The starting design was a 94-residue minibinder, modelled against an HD domain-containing protein from unclassified Lachnospiraceae. Its second, third and fourth helices faced the target, with the fourth making the most extensive contact. All structures and outcomes were computed, each effect resting on how well a predicted interface was rated rather than on a measurement.

Target sequence: MREEIIKKAADFLQTELRKTVGFTDRTERMVEYRIEHSFRVARIAREIAKGEGFDEERMYVAALLHDIGYTVQYESAEDASRHGRVGAEIARPFFKELGYTDAEVEEMCYGIAIHVDDTSDFSGERTPFALTVGDADNIDRFDAYRIYEGLEFMKFSEMPLAEQIDFTDKRISKLKQFREYPYGTKTADNMWHEKVDFQLEYFNRLKNQLESSSIATI

Starting binder sequence: DEDYERLAEIKERLEELVRERNREGAEELLRENVSFVEDLFEELEDSDDEELFELLWQFVQLLEYVQFAFGGELFDAFMDIYMQFMRLRRRRRR

A model of the two together, with the target as the first chain:
């Protein structure tokens, strides 16, 4: 990967997202969270590209800007659901400025456009390259921090023991279902299985600990 | 039916809370109803109910709006719902 291109993309991302600090109720922490997430998604997408033989630089750059649509303030759920399409149009002139060909720009933008809205009404060929943007996004959001976010949001520590066990059982069941989610590439499937298997191990151990937290028969 | 009416009510109230900039209210509403919504997605896995599919799609779109309004942490709490929906969409395309 050309270091100058990566630096320009990183600078563009950070500059544009940081301009939104103070938009409505948008805090500095919310903006930095988005930047941090974008860097992780780009790294994951590059790993998938390496395993599949895609161009690593184009994959990294496309994934890095996948959420550039967060620079726009949306006024409805329908409009917000199109932030991938909006982000693709923001990124298009930037990709051309970097010197990518029209064909390369279209593939990168298409990947960004469909990462949120994978609907049949948005035409284009869903190539393994294009699908990798959304695949990397999903993989990042199901990594180790996801466990903390779920437990914290549900106020797990405040639940009675019986409810904690029920929550944990339901989580294990859902993780088993999600393990079967079909990704766009074998490399993404393998990375996904690793992330889900880690969460399953955590919750299976948690279940055993919780079940040992009262008087029980042997 | 009663489950579809309840989902529609949750959507309407959540959208109002977003317009009011009421993060705490939105968080409480979502927390109170996450199991209900997840159960509806499980029903959809075993059916071809197009009305339920469309209602749940509209709910997913609303969660994206919540993310823009209040930050990724609230949306990440509902990432299971997003994954369930995307899994069903990919299966229906095949």
């Amino acid at each position: 990967m050309r270091e100058e291109i990566i630096k320009k993309a990183a600078d563009f991302l950070q500059t544009e997202l940081r301009k939104t600090v103070g938009f409505t109720d948008r805090t500095e922490r919310m903006v930095e969270y988005r930047i941090e997430h974008s860097f992780r998604v780009a790294r994951i997408a590059r790993e998938i590209a390496k395993g599949e033989g895609f161009d690593e630089e184009r994959m990294y750059v496309a994934a890095l800007l996948h959420d550039i649509g967060y620079t726009v303030q949306y006024e409805s759920a329908e409009d917000a659901s199109r932030h991938g399409r909006v982000g693709a149009e923001i990124a298009r002139p930037f990709f051309k400025e970097l010197g990518y060909t029209d064909a390369e720009v279209e593939e990168m933008c298409y990947g960004i456009a469909i990462h949120v809205d994978d609907t049949s009404d948005f035409s284009g060929e869903r190539t393994p390259f294009a699908l990798t943007v959304g695949d990397a996004d999903n993989i990042d959001r199901f990594d180790a921090y996801r466990i903390y976010e779920g437990l914290e949001f549900m106020k797990f520590s405040e639940m009675p023991l019986a409810e904690q066990i029920d929550f944990t059982d339901k989580r294990i069941s859902k993780l088993k279902q999600f393990r079967e989610y079909p990704y766009g590439t074998k490399t993404a499937d393998n990375m996904w299985h690793e992330k889900v298997d880690f969460q399953l191990e955590y919750f299976n151990r948690l279940k055993n600990q919780l079940e040992s937290s009262s008087i029980a028969t042997i | 039916d009663e489950d579809y009416e309840r989902l529609a009510e949750i959507k309407e109230r959540l959208e109002e809370l977003v317009r009011e900039r009421n993060r705490e209210g939105a968080e409480e509403l979502l927390r109170e109803n996450v199991s209900f919504v997840e159960d509806l997605f499980e029903e959809l896995e075993d059916s071809d109910d197009e009305e339920l599919f469309e209602l749940l799609w509209q709910f997913v779109q609303l969660l994206e709006y919540v993310q823009f309004a209040f930050g990724g942490e609230l949306f990440d709490a509902f990432m299971d719902i997003y994954m369930q929906f995307m899994r069903l969409r990919r299966r229906r395309r095949r």

Helix 2 of the binder lay against target F153 and M154, and helix 3 met the target between Y70 and S81. On helix 4, D76 and D80 paired with target arginines, while M83 sat among target F142, F178, Y181 and W192. Each trial was compared with the reference, the best design up to that point, and edits always refer to binder residues.

Owing to R31->N + F75->P, the complex was predicted to weaken. R31 had hydrogen-bonded to the backbone of target F153 and reached M154 and K155, whereas the shorter asparagine only touched F153. Proline gave up the contact with target R141 for one with F153 and may have strained helix 4. Either edit could have been responsible.

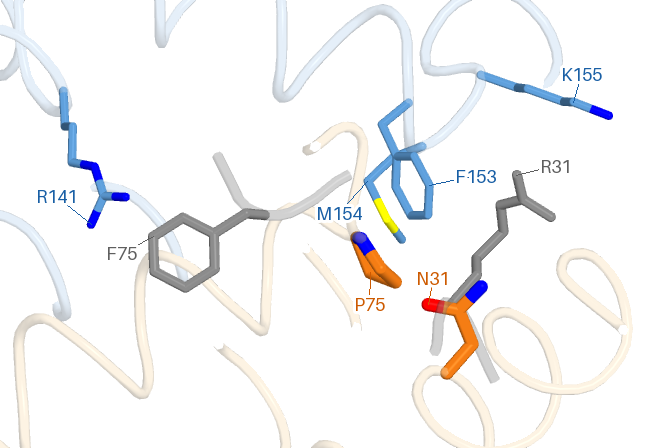
R31->N + F75->P near target R141, F153, M154 and K155, with old side chains gray, new ones orange and target residues blue. Only one of the repeated predictions is pictured each time, with dashes for its possible hydrogen bonds; some don't hold up in repeat predictions, and the text doesn't count them.

With Q61->K, recognition of the target was expected to continue unaltered. The lysine still lay against target S81 but exchanged a hydrogen bond to it for a salt bridge with E78, apparently an even trade.

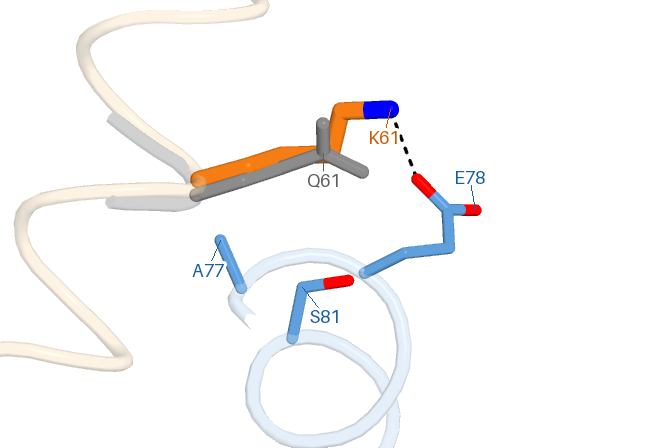
Q61->K with target A77, E78 and S81.

For a binder carrying E64->M, predicted affinity held steady. Methionine touched target S81 and V116 just as glutamate had, suggesting that the charge mattered little here.

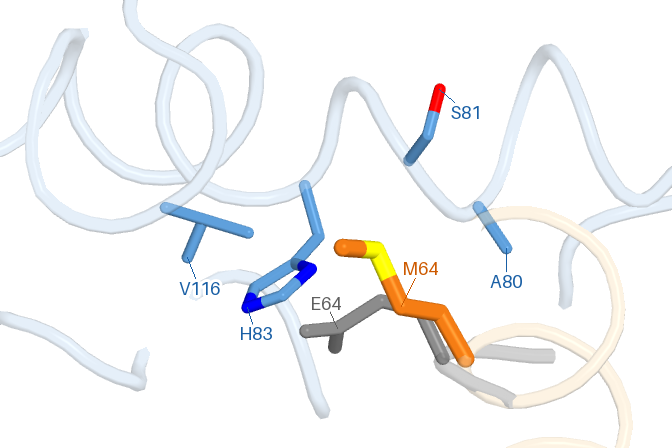
E64->M with target A80, S81, H83 and V116.

After Q84->R, the modelled complex stayed about as strong as before. Arginine kept the contact with target F178 and added a hydrogen bond to Q177. Such a bond competes with water, which may explain why it brought no clear gain.

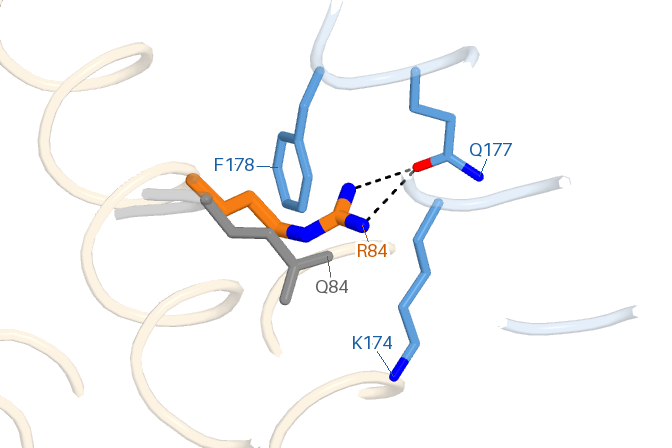
Q84->R with target K174, Q177 and F178.

When R21->V was made, predicted recognition was essentially unchanged. In this binder loop, valine retained the contact with target T24 and also met D25, so a long, charged side chain seemed unnecessary. The starting design remained the reference.

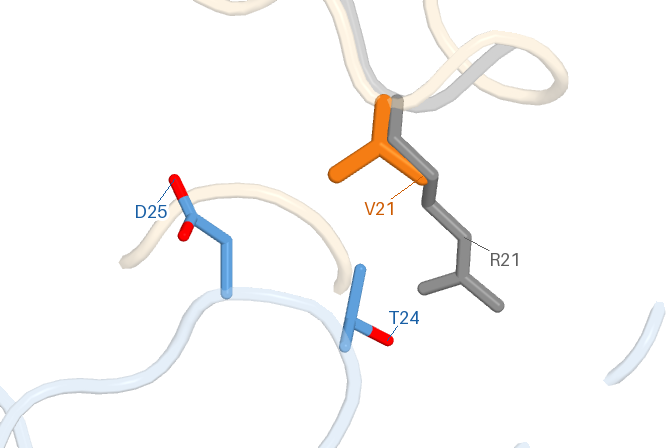
R21->V with target T24 and D25.

Once the binder carried F78->M + R89->D, its predicted affinity rose. The flexible methionine took over the phenylalanine's contact with target F153. Aspartate lost the arginine's hydrogen bond to the backbone of target D118 and only grazed T119. Elsewhere, binder D80 gained a salt bridge with target K174, and binder Y65 a hydrogen bond to the backbone of target Y74, although other contacts were lost. The interface may have settled more favorably, but neither edit could be credited alone. Both were carried forward in the new reference.

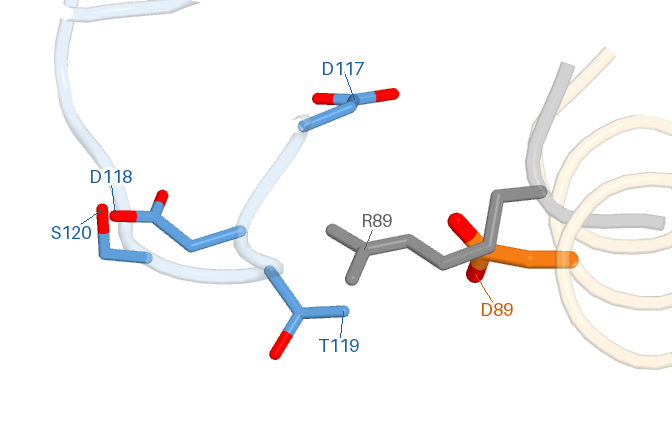
R89->D with target D117, D118, T119 and S120.

Owing to D80->I + Q84->L, the complex was predicted to weaken greatly. D80 had formed salt bridges with target R146, R171 and K174, and both original residues had touched F178. Neither replacement held a steady contact. Facing a positive cluster with a hydrocarbon in place of a carboxylate was a plausible cause, though the trial did not separate the edits.

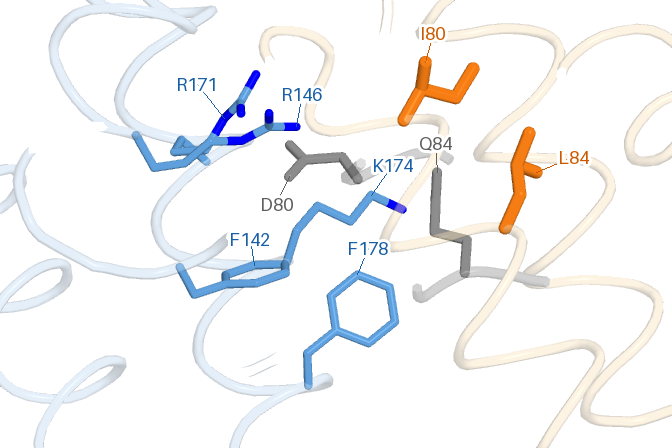
D80->I + Q84->L with target F142, R146, R171, K174 and F178.

With Y65->V, recognition was expected to stay much the same. The tyrosine had spread across target Y74 to A77 and A80, with a hydrogen bond to the backbone of Y74, while valine reached only A77. The contacts did not explain why so large a reduction was tolerated.

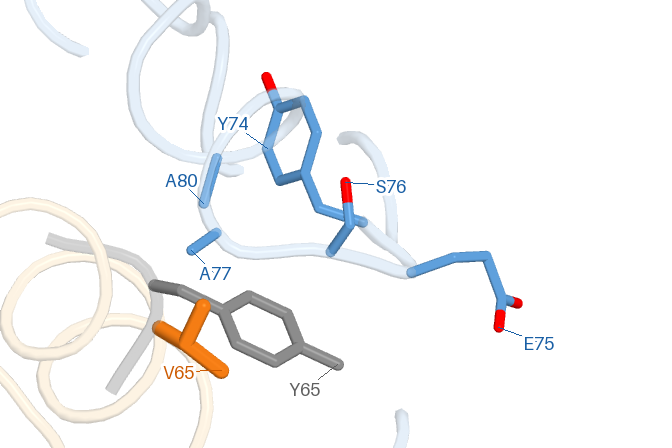
Y65->V with target Y74, E75, S76, A77 and A80.

For a binder carrying F68->L, computed affinity rose. Leucine preserved the backbone hydrogen bond to target R26 and the contacts with Y70, Y74 and H83, and it added A80. A smaller, branched side chain may have fitted this largely aromatic pocket better than another rigid ring. Elsewhere, binder L30 came against target F153, and binder L74 against E152. The edit was kept, and this design became the reference.

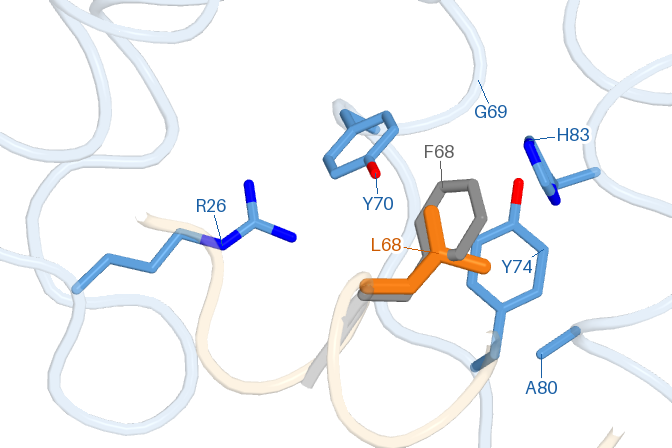
F68->L with target R26, G69, Y70, Y74, A80 and H83.

As a result of E45->D + A77->R, the modelled complex weakened. Position 45 had no steady target contact in either form. Arginine at 77 kept the backbone hydrogen bond to target R146 and the contact with F153, and formed a salt bridge with E152, but no longer lay against E149. Its bulk may have crowded a site suited to alanine, although an effect of the aspartate on helix 2 could not be excluded.

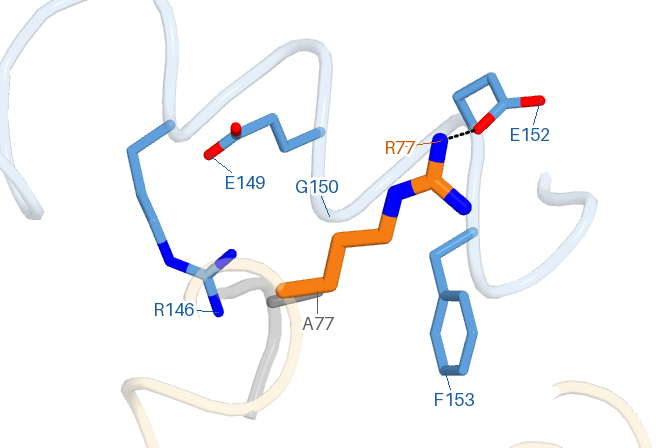
A77->R with target R146, E149, G150, E152 and F153.

When E42->D + R87->H was made, predicted recognition deteriorated. E42 had only brushed target Q177, and the aspartate formed a salt bridge with K174 instead. Binder E38 lost its own bridge to that lysine, so the pairing had merely moved. Histidine at 87 left target Q177 and F178 for Y181. The share of each edit could not be told from this trial.

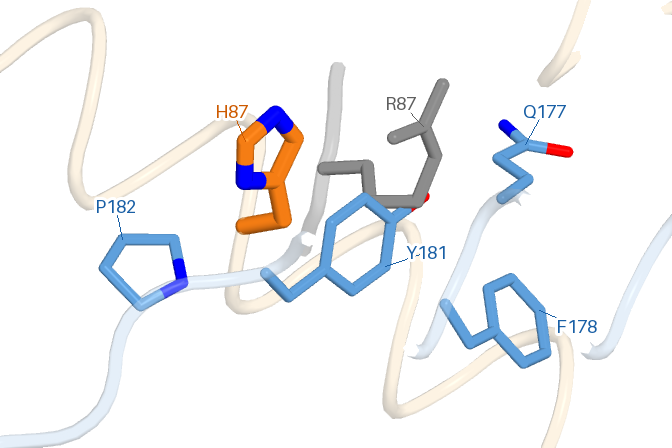
R87->H with target Q177, F178, Y181 and P182.

With the binder carrying E73->P + M83->L, expected affinity fell. Proline still touched target Y33 but could not keep the glutamate's hydrogen bond to Y145. Leucine met the same target aromatics as methionine, namely F142, F178, Y181 and W192. The missing bond, an altered helix backbone or a poorer fit of the branched leucine could each have contributed.

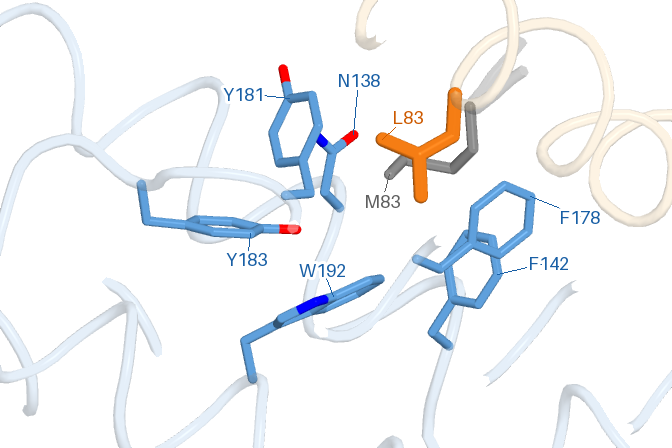
M83->L with target N138, F142, F178, Y181, Y183 and W192.

Owing to L30->W, the complex was predicted to weaken. Tryptophan touched target F153, as leucine had, and found no further partner. Binder R21 and R23 lost contact with target T24 and M30, respectively, suggesting that the large ring displaced the nearby part of the binder.

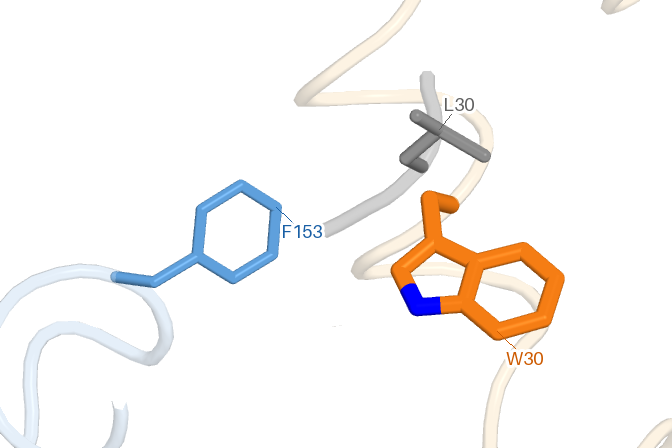
L30->W with target F153.

When R87->H was made alone, modelled recognition deteriorated. The histidine again exchanged target Q177 and F178 for Y181, and binder D76 lost its salt bridge with target R34. This edit was therefore unfavorable even without E42->D, perhaps because a short ring could not lie along the target helix as the long arginine did.

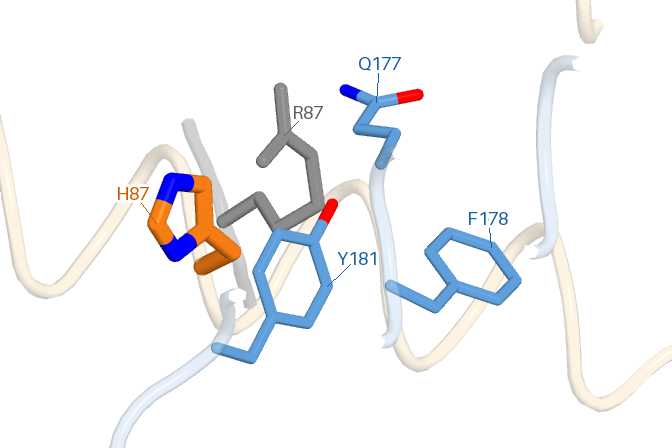
R87->H with target Q177, F178 and Y181.

For a binder carrying E27->Y, predicted affinity fell. Both side chains touched target F153, but with tyrosine present, binder L30 no longer did. As at position 30, an added aromatic ring gave no advantage beside F153, and crowding was a possible reason.

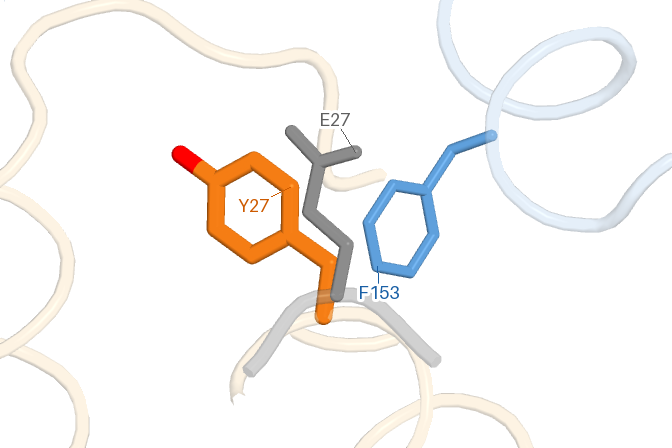
E27->Y with target F153.

With Q84->L alone, the computed complex weakened. Leucine touched target F178 as glutamine had, so the direct contact did not explain the loss. Since arginine had been tolerated, the position may prefer a long side chain with a polar tip. The decline was smaller than with D80->I + Q84->L, hinting that D80 mattered too, though the two trials had different references.

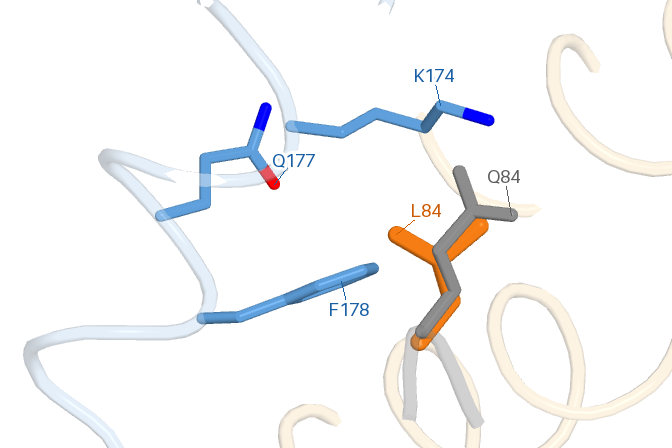
Q84->L with target K174, Q177 and F178.

After Y82->L, recognition was predicted to deteriorate. Tyrosine had only skimmed target V116 and N138, and leucine made an equally faint contact with R141. These contacts explained little, and the ring may instead have supported the binder's own fold. Binder L30 also left target F153, but that happened after many unrelated edits and was weak evidence of a specific cause.

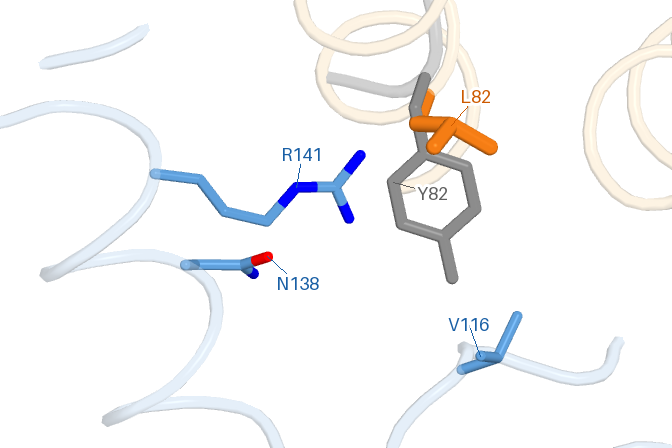
Y82->L with target V116, N138 and R141.

The best design overall therefore carried F68->L + F78->M + R89->D. It was predicted to bind better than the starting design, and its interface was modelled with confidence.

Final binder sequence: DEDYERLAEIKERLEELVRERNREGAEELLRENVSFVEDLFEELEDSDDEELFELLWQFVQLLEYVQLAFGGELFDAMMDIYMQFMRLDRRRRR

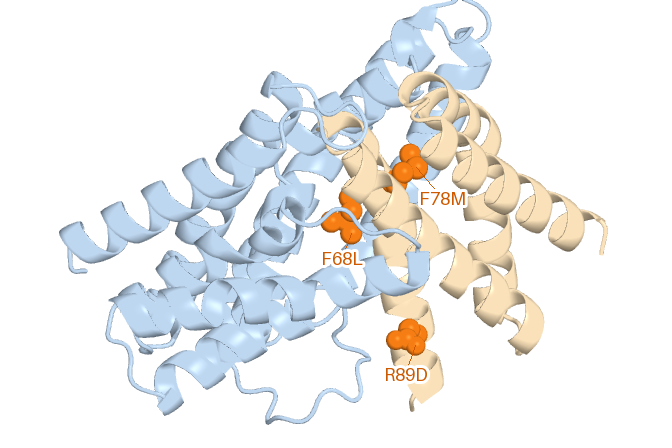
The whole final complex, with the target pale blue, the binder pale orange and side chains that differ from the start as orange spheres.

Taken together, the predictions favored a binder whose fourth helix matched both the charged and the aromatic parts of this target. Aspartate at binder position 80 faced target R146, R171 and K174, and methionine at 83 filled the site formed by F142, F178, Y181 and W192, although neither was edited alone. Binder D76, never varied, paired with target R34 and R141. Along target Q177 and F178, long polar side chains were favored, with glutamine or arginine at 84 and arginine at 87. On helix 3, leucine at 68 suited the pocket of target Y70, Y74, A80 and H83 better than phenylalanine.

Around target F153, the favored design retained E27, L30, R31 and a small A77, and carried M78, whose benefit was seen only together with D89. Binder positions 21, 61, 64 and 65 tolerated the replacements tried. The predictions argued against large aromatics at 27 and 30, leucine at 82 or 84, and histidine at 87. Less certainly, because these came from paired edits, they also argued against removing the charge at 80, enlarging 77 or introducing proline into helix 4.